# Fitting a nanobody to a mixed aromatic and charged surface

This site on the archaeal UPF0146 protein KIH01_02890 sets aromatic rings among charged side chains and backbone polar groups. A binder has to cover the greasy parts without leaving the polar ones stranded. All structures and binding effects described here are computed, not measured.

Target sequence: MAEFIEARYCNARKIVEIGVGRQVGVAVKLAEKIRAEIILTDINPDYFKSIKTRSNVRLVVNDIFNPNWKLYEGADLIYSIRPNPEVQKQIIEVAFKSGADSLLKVLSDEWPETDNKYMRHEVVNYKGVILHLFLNTVRQKDSR

Starting nanobody: EVQLVESGGGLVQAGGSLRLSCVASGITISGQQLAWYRQPPGNERDWVATIVLGDTFYADSVKGRFTVSRDNAKNTLYLQMNSLEPEDTATYYCWDATDKIWGQGTLVTVSS

Backbone model:
Amino acid sequence: MAEFIEARYCNARKIVEIGVGRQVGVAVKLAEKIRAEIILTDINPDYFKSIKTRSNVRLVVNDIFNPNWKLYEGADLIYSIRPNPEVQKQIIEVAFKSGADSLLKVLSDEWPETDNKYMRHEVVNYKGVILHLFLNTVRQKDSR
Amino acid sequence: EVQLVESGGGLVQAGGSLRLSCVASGITISGQQLAWYRQPPGNERDWVATIVLGDTFYADSVKGRFTVSRDNAKNTLYLQMNSLEPEDTATYYCWDATDKIWGQGTLVTVSS
């Protein structure tokens, strides 16, 4: 997952993780490899005690169902590792409203979905890991 | 220089109406994903409404009372606010989600 994000989002300005919990491996690898501002969020601040801070990393207590929109403003990607189905739907909507893409790693029996026509679902098989990418189709700027 | 400039904020009594404007310069707003956000005093910034092409989206708290629209010829985003309540008191920001640009905000105060 971290390698996919590095490859696809190496020029991102801001990336947000939803529900970092005790699963910091992706966040730690990503913080070492890219220059983006990385915001790690969880409702439980005790999880942050195990995360080694870097100058490009912020640790913020936040609930995706009651978002502080200033955290998500200007995000290029909002990602989560094994969010429950209700959180999956909310992440996709927060990404849309923020102008960001979303990337979900879910359980093998789950299928993230949205009825928002501006969020294009791409299923990615990255080195045998299935990832669900939701692209904001309005994101691309006219370069002329 | 790209700028978004809000105007039309002010003091209004509960039940009143107000129209906010957001004038863009340095970008063309046609085809952009545009939004209104608000930050109540002492609280976090909240999403209000989004417009993209011909589609509009609203927060549940404003549905039926607020209307987002745009005039591409004037390069301007609008928020029509009707049946205003004291809970609508906030600084209102326009935002271009496509280019990730904020306006400076305009204050709306709704008195009881």

Numbering runs sequentially along each chain, without an antibody scheme. The nanobody's CDR2 lies against the target's Phe96, Lys117 and Tyr118, while its framework and CDR3 meet the stretch from Asn68 to Gly99. Each candidate is built on and compared with the reference, the best design so far.

## 1. p.Gln33Trp

In the binder's CDR1, p.Gln33Trp is predicted to weaken binding greatly. Gln33 hydrogen-bonds to the target's Phe96 backbone and Asn136, and rests against Phe96 and Val138. With tryptophan, no reliable complex emerges. The indole is probably too bulky and cannot replace an amide that both donates and accepts hydrogen bonds.

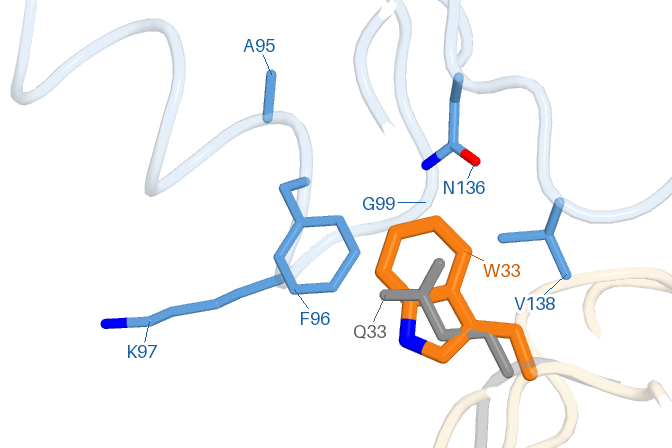
Binder p.Gln33Trp near target Phe96, Asn136 and Val138, with the old side chain gray, the new one orange and target residues blue. Dashes in these pictures mark polar contacts in a single prediction; the description keeps to bonds found in a majority of the models.

## 2. p.Leu53Tyr + p.Ala97Val

For p.Leu53Tyr + p.Ala97Val, predicted binding improves on the reference. In CDR2, Tyr53 keeps leucine's contact with target Tyr118. In CDR3, Ala97 only grazes target Lys97, Ser98 and Gly99, whereas valine settles against Ser98. Binder Trp95 also gains contact with target Glu73, and binder Lys100 a hydrogen bond to the target's Gly74 backbone. Aromatic pairing or better filling could be responsible; both mutations carry forward.

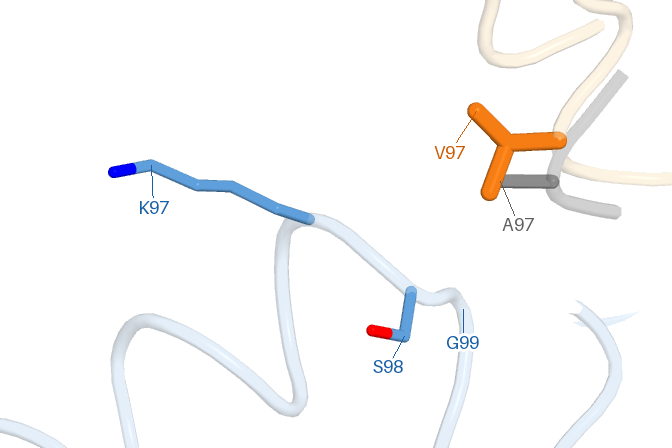
Binder p.Ala97Val beside target Lys97, Ser98 and Gly99.

## 3. p.Val52Phe + p.Tyr53Ala + p.Asp55Ile

Predicted affinity following p.Val52Phe + p.Tyr53Ala + p.Asp55Ile falls steeply, and the binder's placement becomes uncertain. All these CDR2 residues touch target Tyr118 in the reference. Val52 also meets target Val138, and Asp55 forms a salt bridge to target Lys117 and a hydrogen bond to Tyr118. Crowding, a lost ring and a lost charge are all plausible causes.

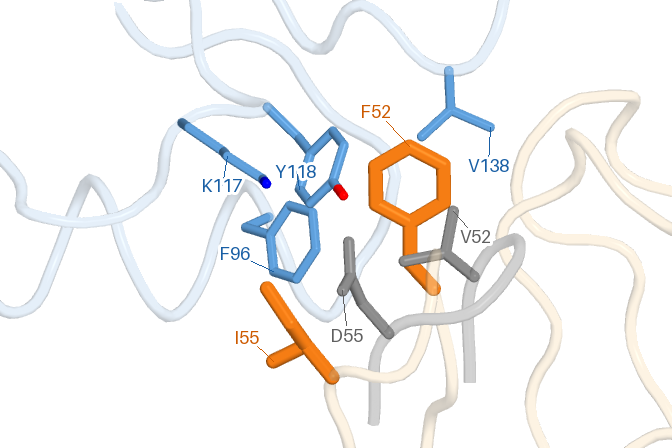
Binder p.Val52Phe and p.Asp55Ile with target Phe96, Lys117, Tyr118 and Val138.

## 4. p.Trp95Tyr

Relative to the reference, p.Trp95Tyr is expected to bind about the same. In CDR3, Trp95 leans on target Glu73, while tyrosine only brushes Glu73, Gly74 and Ser98. Framework Tyr37 gains a hydrogen bond to the target's Lys97 backbone, perhaps compensating. The reference stays.

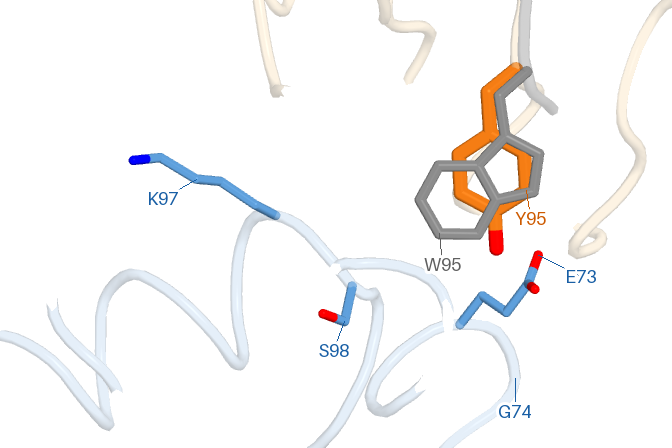
Binder p.Trp95Tyr near target Glu73, Gly74, Lys97 and Ser98.

## 5. p.Thr98Asn + p.Asp99Trp + p.Lys100Arg

In predicted binding, the p.Thr98Asn + p.Asp99Trp + p.Lys100Arg variant is impaired. Within CDR3, Thr98's contact with target Gln140 gives way to glancing ones with Val138 and Arg139, and Trp99 finds no lasting partner where aspartate skims Gln140. Arg100 keeps lysine's interactions with target Gly74 and Asp76, but sits near target Arg13 and Arg139.

Binder Trp95 and Val97 also lose their packing, and framework Arg45 approaches target Lys70. Repulsion and a looser loop may both contribute.

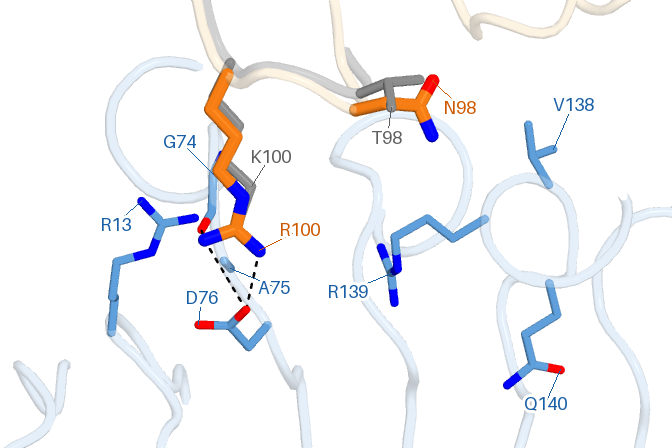
Binder p.Lys100Arg and p.Thr98Asn among target Arg13, Gly74, Asp76, Arg139 and Gln140.

## 6. p.Val52Asn

The binder mutation p.Val52Asn is predicted to weaken binding severely, leaving no trustworthy pose. Valine sits against target Tyr118 and Val138. Asparagine is not much larger, so the likely problem is burying a polar amide against a hydrophobic surface.

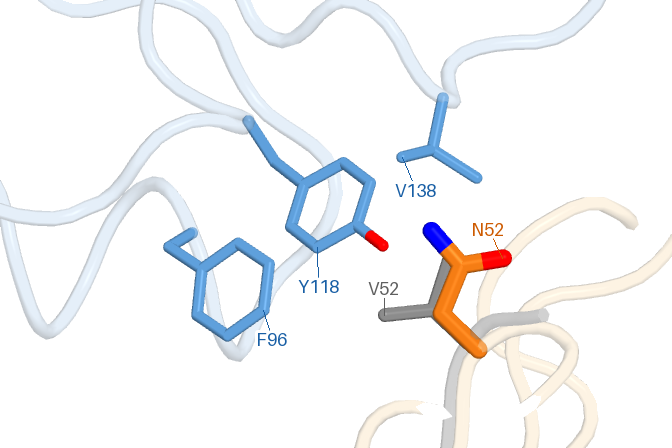
Binder p.Val52Asn, laid onto the earlier design's pose, with target Phe96, Tyr118 and Val138.

## 7. p.Asp55Thr

With p.Asp55Thr, computed binding deteriorates sharply, and the complex no longer takes a definite form. Threonine can hydrogen-bond, but it is branched and neutral. It cannot replace aspartate's salt bridge to target Lys117 and may be poorly placed to reach Tyr118.

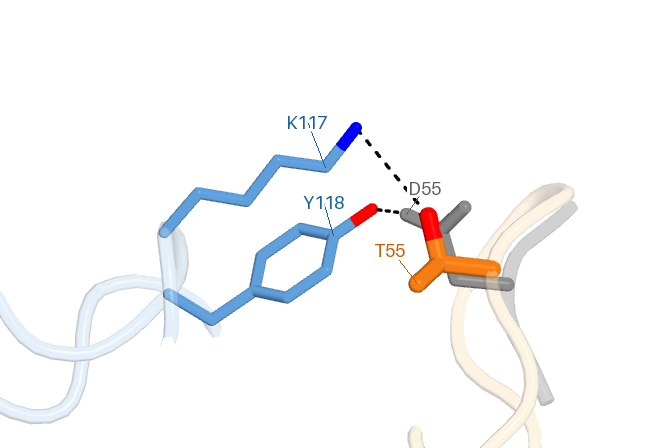
Binder p.Asp55Thr beside target Lys117 and Tyr118.

## 8. p.Asp55Leu + p.Thr98Ser

Modelled affinity after p.Asp55Leu + p.Thr98Ser drops far below the reference, with no dependable docking. Leucine offers neither charge for target Lys117 nor a hydrogen bond for Tyr118, and serine trims the side chain that touches target Gln140. The previous candidate suggests that losing Asp55 could suffice, though serine's share is unknown.

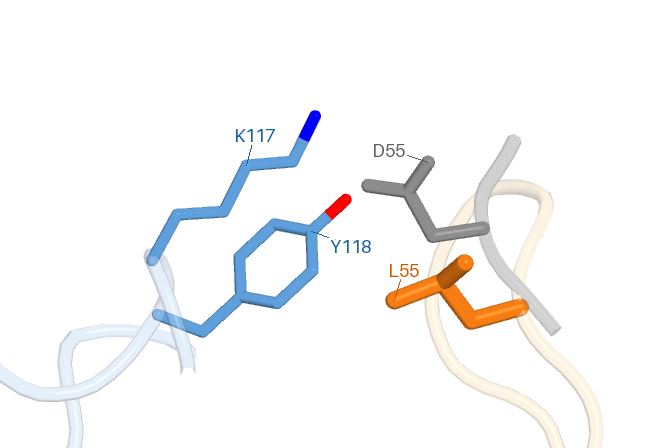
Binder p.Asp55Leu facing target Lys117 and Tyr118.

## 9. p.Val97Arg + p.Thr98Ser

Against the reference, p.Val97Arg + p.Thr98Ser is expected to bind far worse, and its pose is unresolved. The original CDR3 residues contact target Ser98 and Gln140, respectively. A long cation may fit badly in valine's place, near target Arg139, but serine is never tested alone, so the blame cannot be divided.

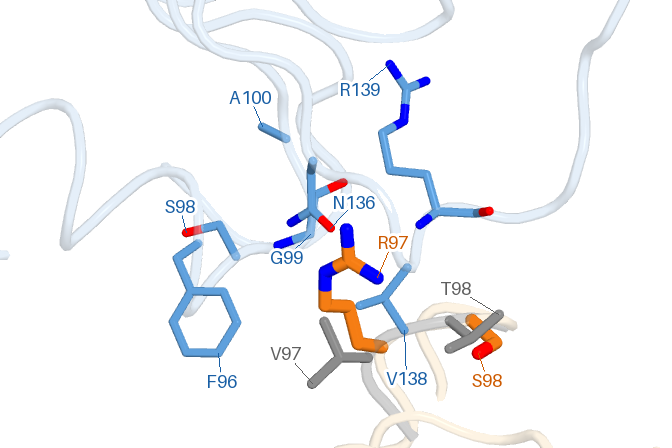
Binder p.Val97Arg + p.Thr98Ser, laid onto the earlier design's pose, near target Ser98, Val138 and Arg139.

## 10. p.Asp55Asn

As for binding, the p.Asp55Asn variant is predicted to be badly impaired, with no credible complex. Asparagine keeps nearly the same shape as aspartate and can still hydrogen-bond, but loses the charge. Together with the threonine, leucine and isoleucine variants, this points to the carboxylate itself as what target Lys117 and Tyr118 need.

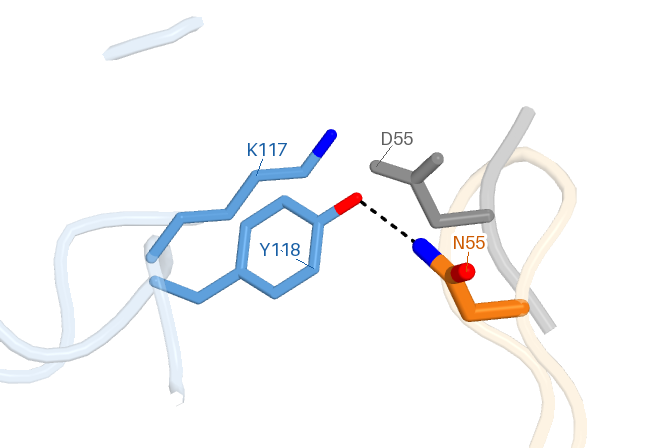
Binder p.Asp55Asn next to target Lys117 and Tyr118.

## 11. p.Phe57Trp

In the binder's CDR2, p.Phe57Trp is predicted to strengthen binding substantially. Both side chains lie against target Phe96 and Tyr118, and the broader indole probably covers them more fully. Elsewhere, binder Arg45 gains a salt bridge to target Glu73 and binder Trp95 reaches target Gly74. Binder Val97 loses its contact with target Ser98, and binder Trp102 its hydrogen bond to Glu73. This candidate becomes the reference.

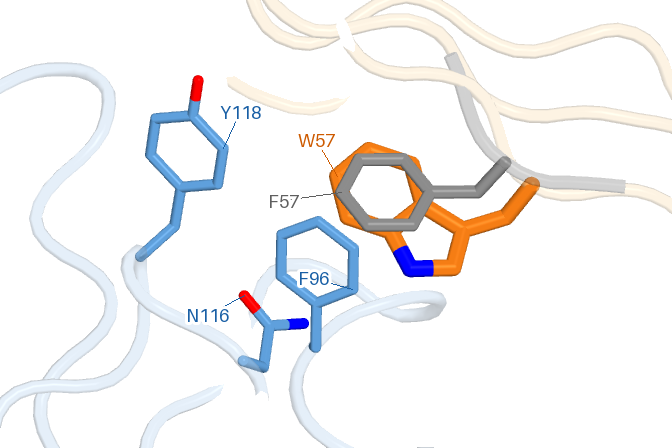
Binder p.Phe57Trp with target Phe96, Asn116 and Tyr118.

## 12. p.Gly54Ser

For p.Gly54Ser, predicted binding remains essentially unchanged. Neither glycine nor serine holds any contact with the target, so this CDR2 position seems to tolerate a small side chain without profiting from it. Glycine stays.

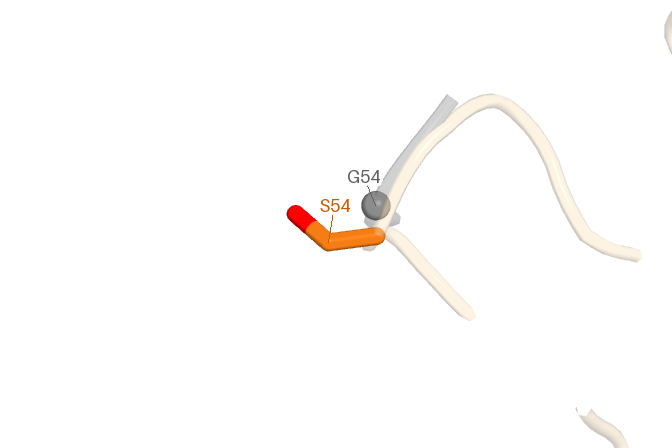
Binder p.Gly54Ser, with no target residue close enough to draw.

## 13. p.Gly31Lys + p.Val52Trp + p.Asp99Gly

Computed affinity following p.Gly31Lys + p.Val52Trp + p.Asp99Gly decreases dramatically, and no convincing arrangement is found. In the reference, binder Gly31 grazes target Val138 and binder Asp99 has no steady partner, while Val52 nestles among target Phe96, Tyr118 and Val138. Tryptophan probably overfills that space, as phenylalanine may in candidate 3, although neither ring is tested alone.

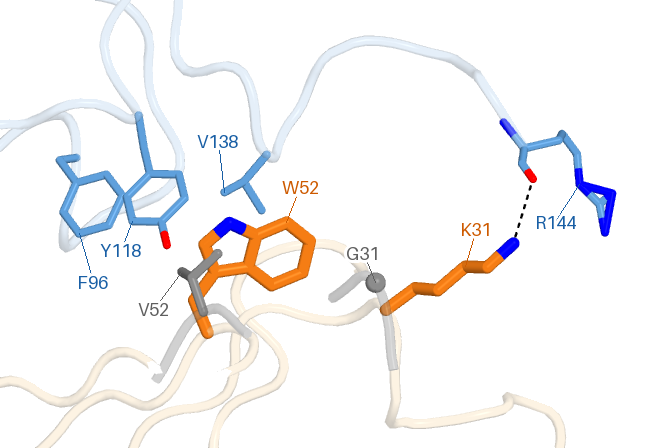
Binder p.Val52Trp and p.Gly31Lys with target Phe96, Tyr118, Val138 and Arg144.

## 14. p.Gln32Lys + p.Trp95Asn + p.Asp99Glu

Relative to the reference, p.Gln32Lys + p.Trp95Asn + p.Asp99Glu is expected to bind better, and all three mutations are kept. In CDR1, Lys32 brushes target Val138 just as glutamine does. Asn95 gives up tryptophan's contacts with target Glu73, Gly74 and Ser98, and binder position 99 still has no regular partner. The contacts do not explain the gain, but they show that a ring at 95 is dispensable in this combination.

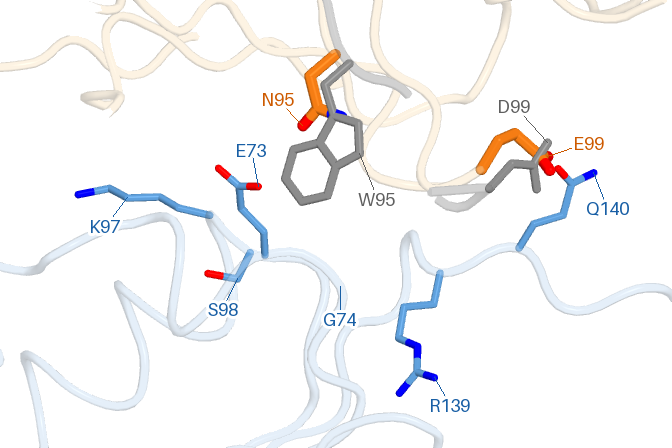
Binder p.Trp95Asn and p.Asp99Glu near target Glu73, Gly74, Ser98 and Arg139.

## 15. p.Lys32His + p.Gln33Phe

In binding terms, the p.Lys32His + p.Gln33Phe variant is predicted to be heavily impaired, with no secure placement. Lys32 has only a light touch on target Val138, whereas Gln33 makes hydrogen bonds to the target's Phe96 backbone and Asn136 that phenylalanine cannot. Given candidate 1, the aromatic at 33 is the likelier cause, though histidine may contribute.

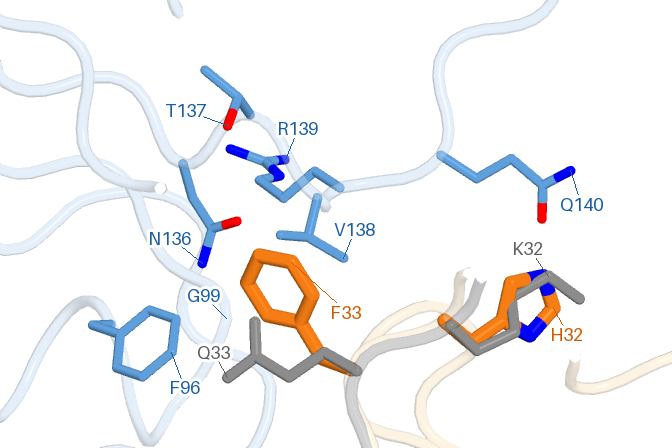
Binder p.Gln33Phe and p.Lys32His, laid onto the earlier design's pose, near target Phe96, Asn136 and Val138.

## 16. p.Lys100Gln

In the binder's CDR3, p.Lys100Gln leaves predicted binding much as it is. Glutamine keeps the packing and backbone hydrogen bond at target Gly74 and adds a bond to the target's Ser98 backbone. It gives up the salt bridge to target Asp76 but escapes the like charge of Arg139. These effects may cancel, and lysine stays.

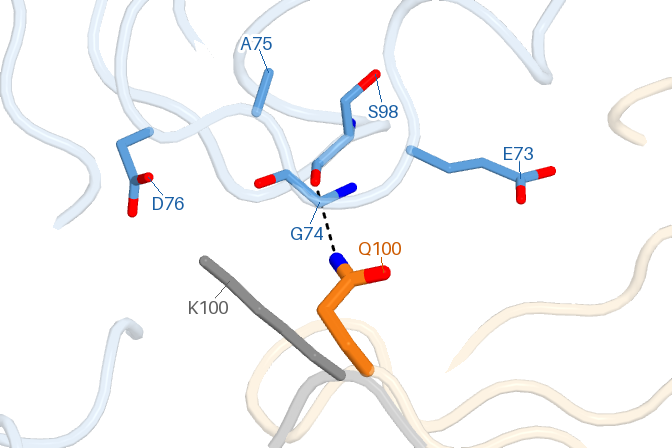
Binder p.Lys100Gln with target Gly74, Asp76 and Ser98.

## What this target asks of a binder

The best design is candidate 14, carrying p.Gln32Lys + p.Leu53Tyr + p.Phe57Trp + p.Trp95Asn + p.Ala97Val + p.Asp99Glu. It is predicted to bind far better than the starting nanobody, through a confidently modelled interface.

Final sequence: EVQLVESGGGLVQAGGSLRLSCVASGITISGKQLAWYRQPPGNERDWVATIVYGDTWYADSVKGRFTVSRDNAKNTLYLQMNSLEPEDTATYYCNDVTEKIWGQGTLVTVSS

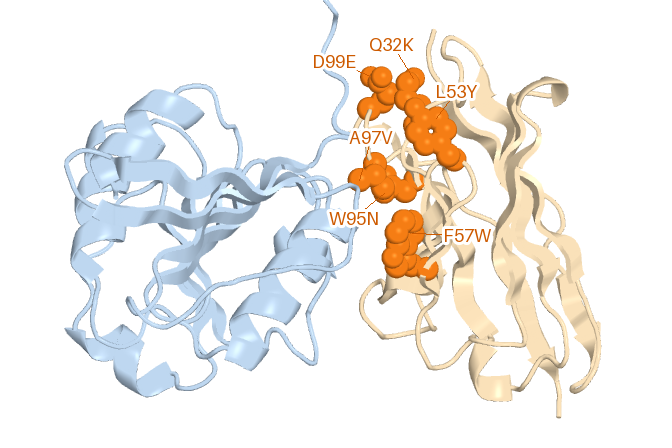
The final complex, with the target pale blue, the binder pale orange and side chains that differ from the start as orange spheres.

The predictions favor hydrophobic cover over the target's Phe96, Tyr118 and Val138: a compact valine at binder position 52, a broad tryptophan at 57 and, less certainly, tyrosine at 53. They also favor precise polar partners, with binder Gln33 for the target's Phe96 backbone and Asn136, and binder Asp55 for Lys117 and Tyr118.

Framework Tyr37 and Trp47 rest against target Trp69, and framework Arg45 and Trp102 engage target Glu73, though none is varied here. Binder positions 54 and 95 appear more forgiving, and 100 accepts lysine or glutamine.

The predictions argue against aromatics at 33, a polar amide or probably a large ring at 52, and neutral replacements at 55. More tentatively, they discourage adding arginine to CDR3 near the target's own positive charges.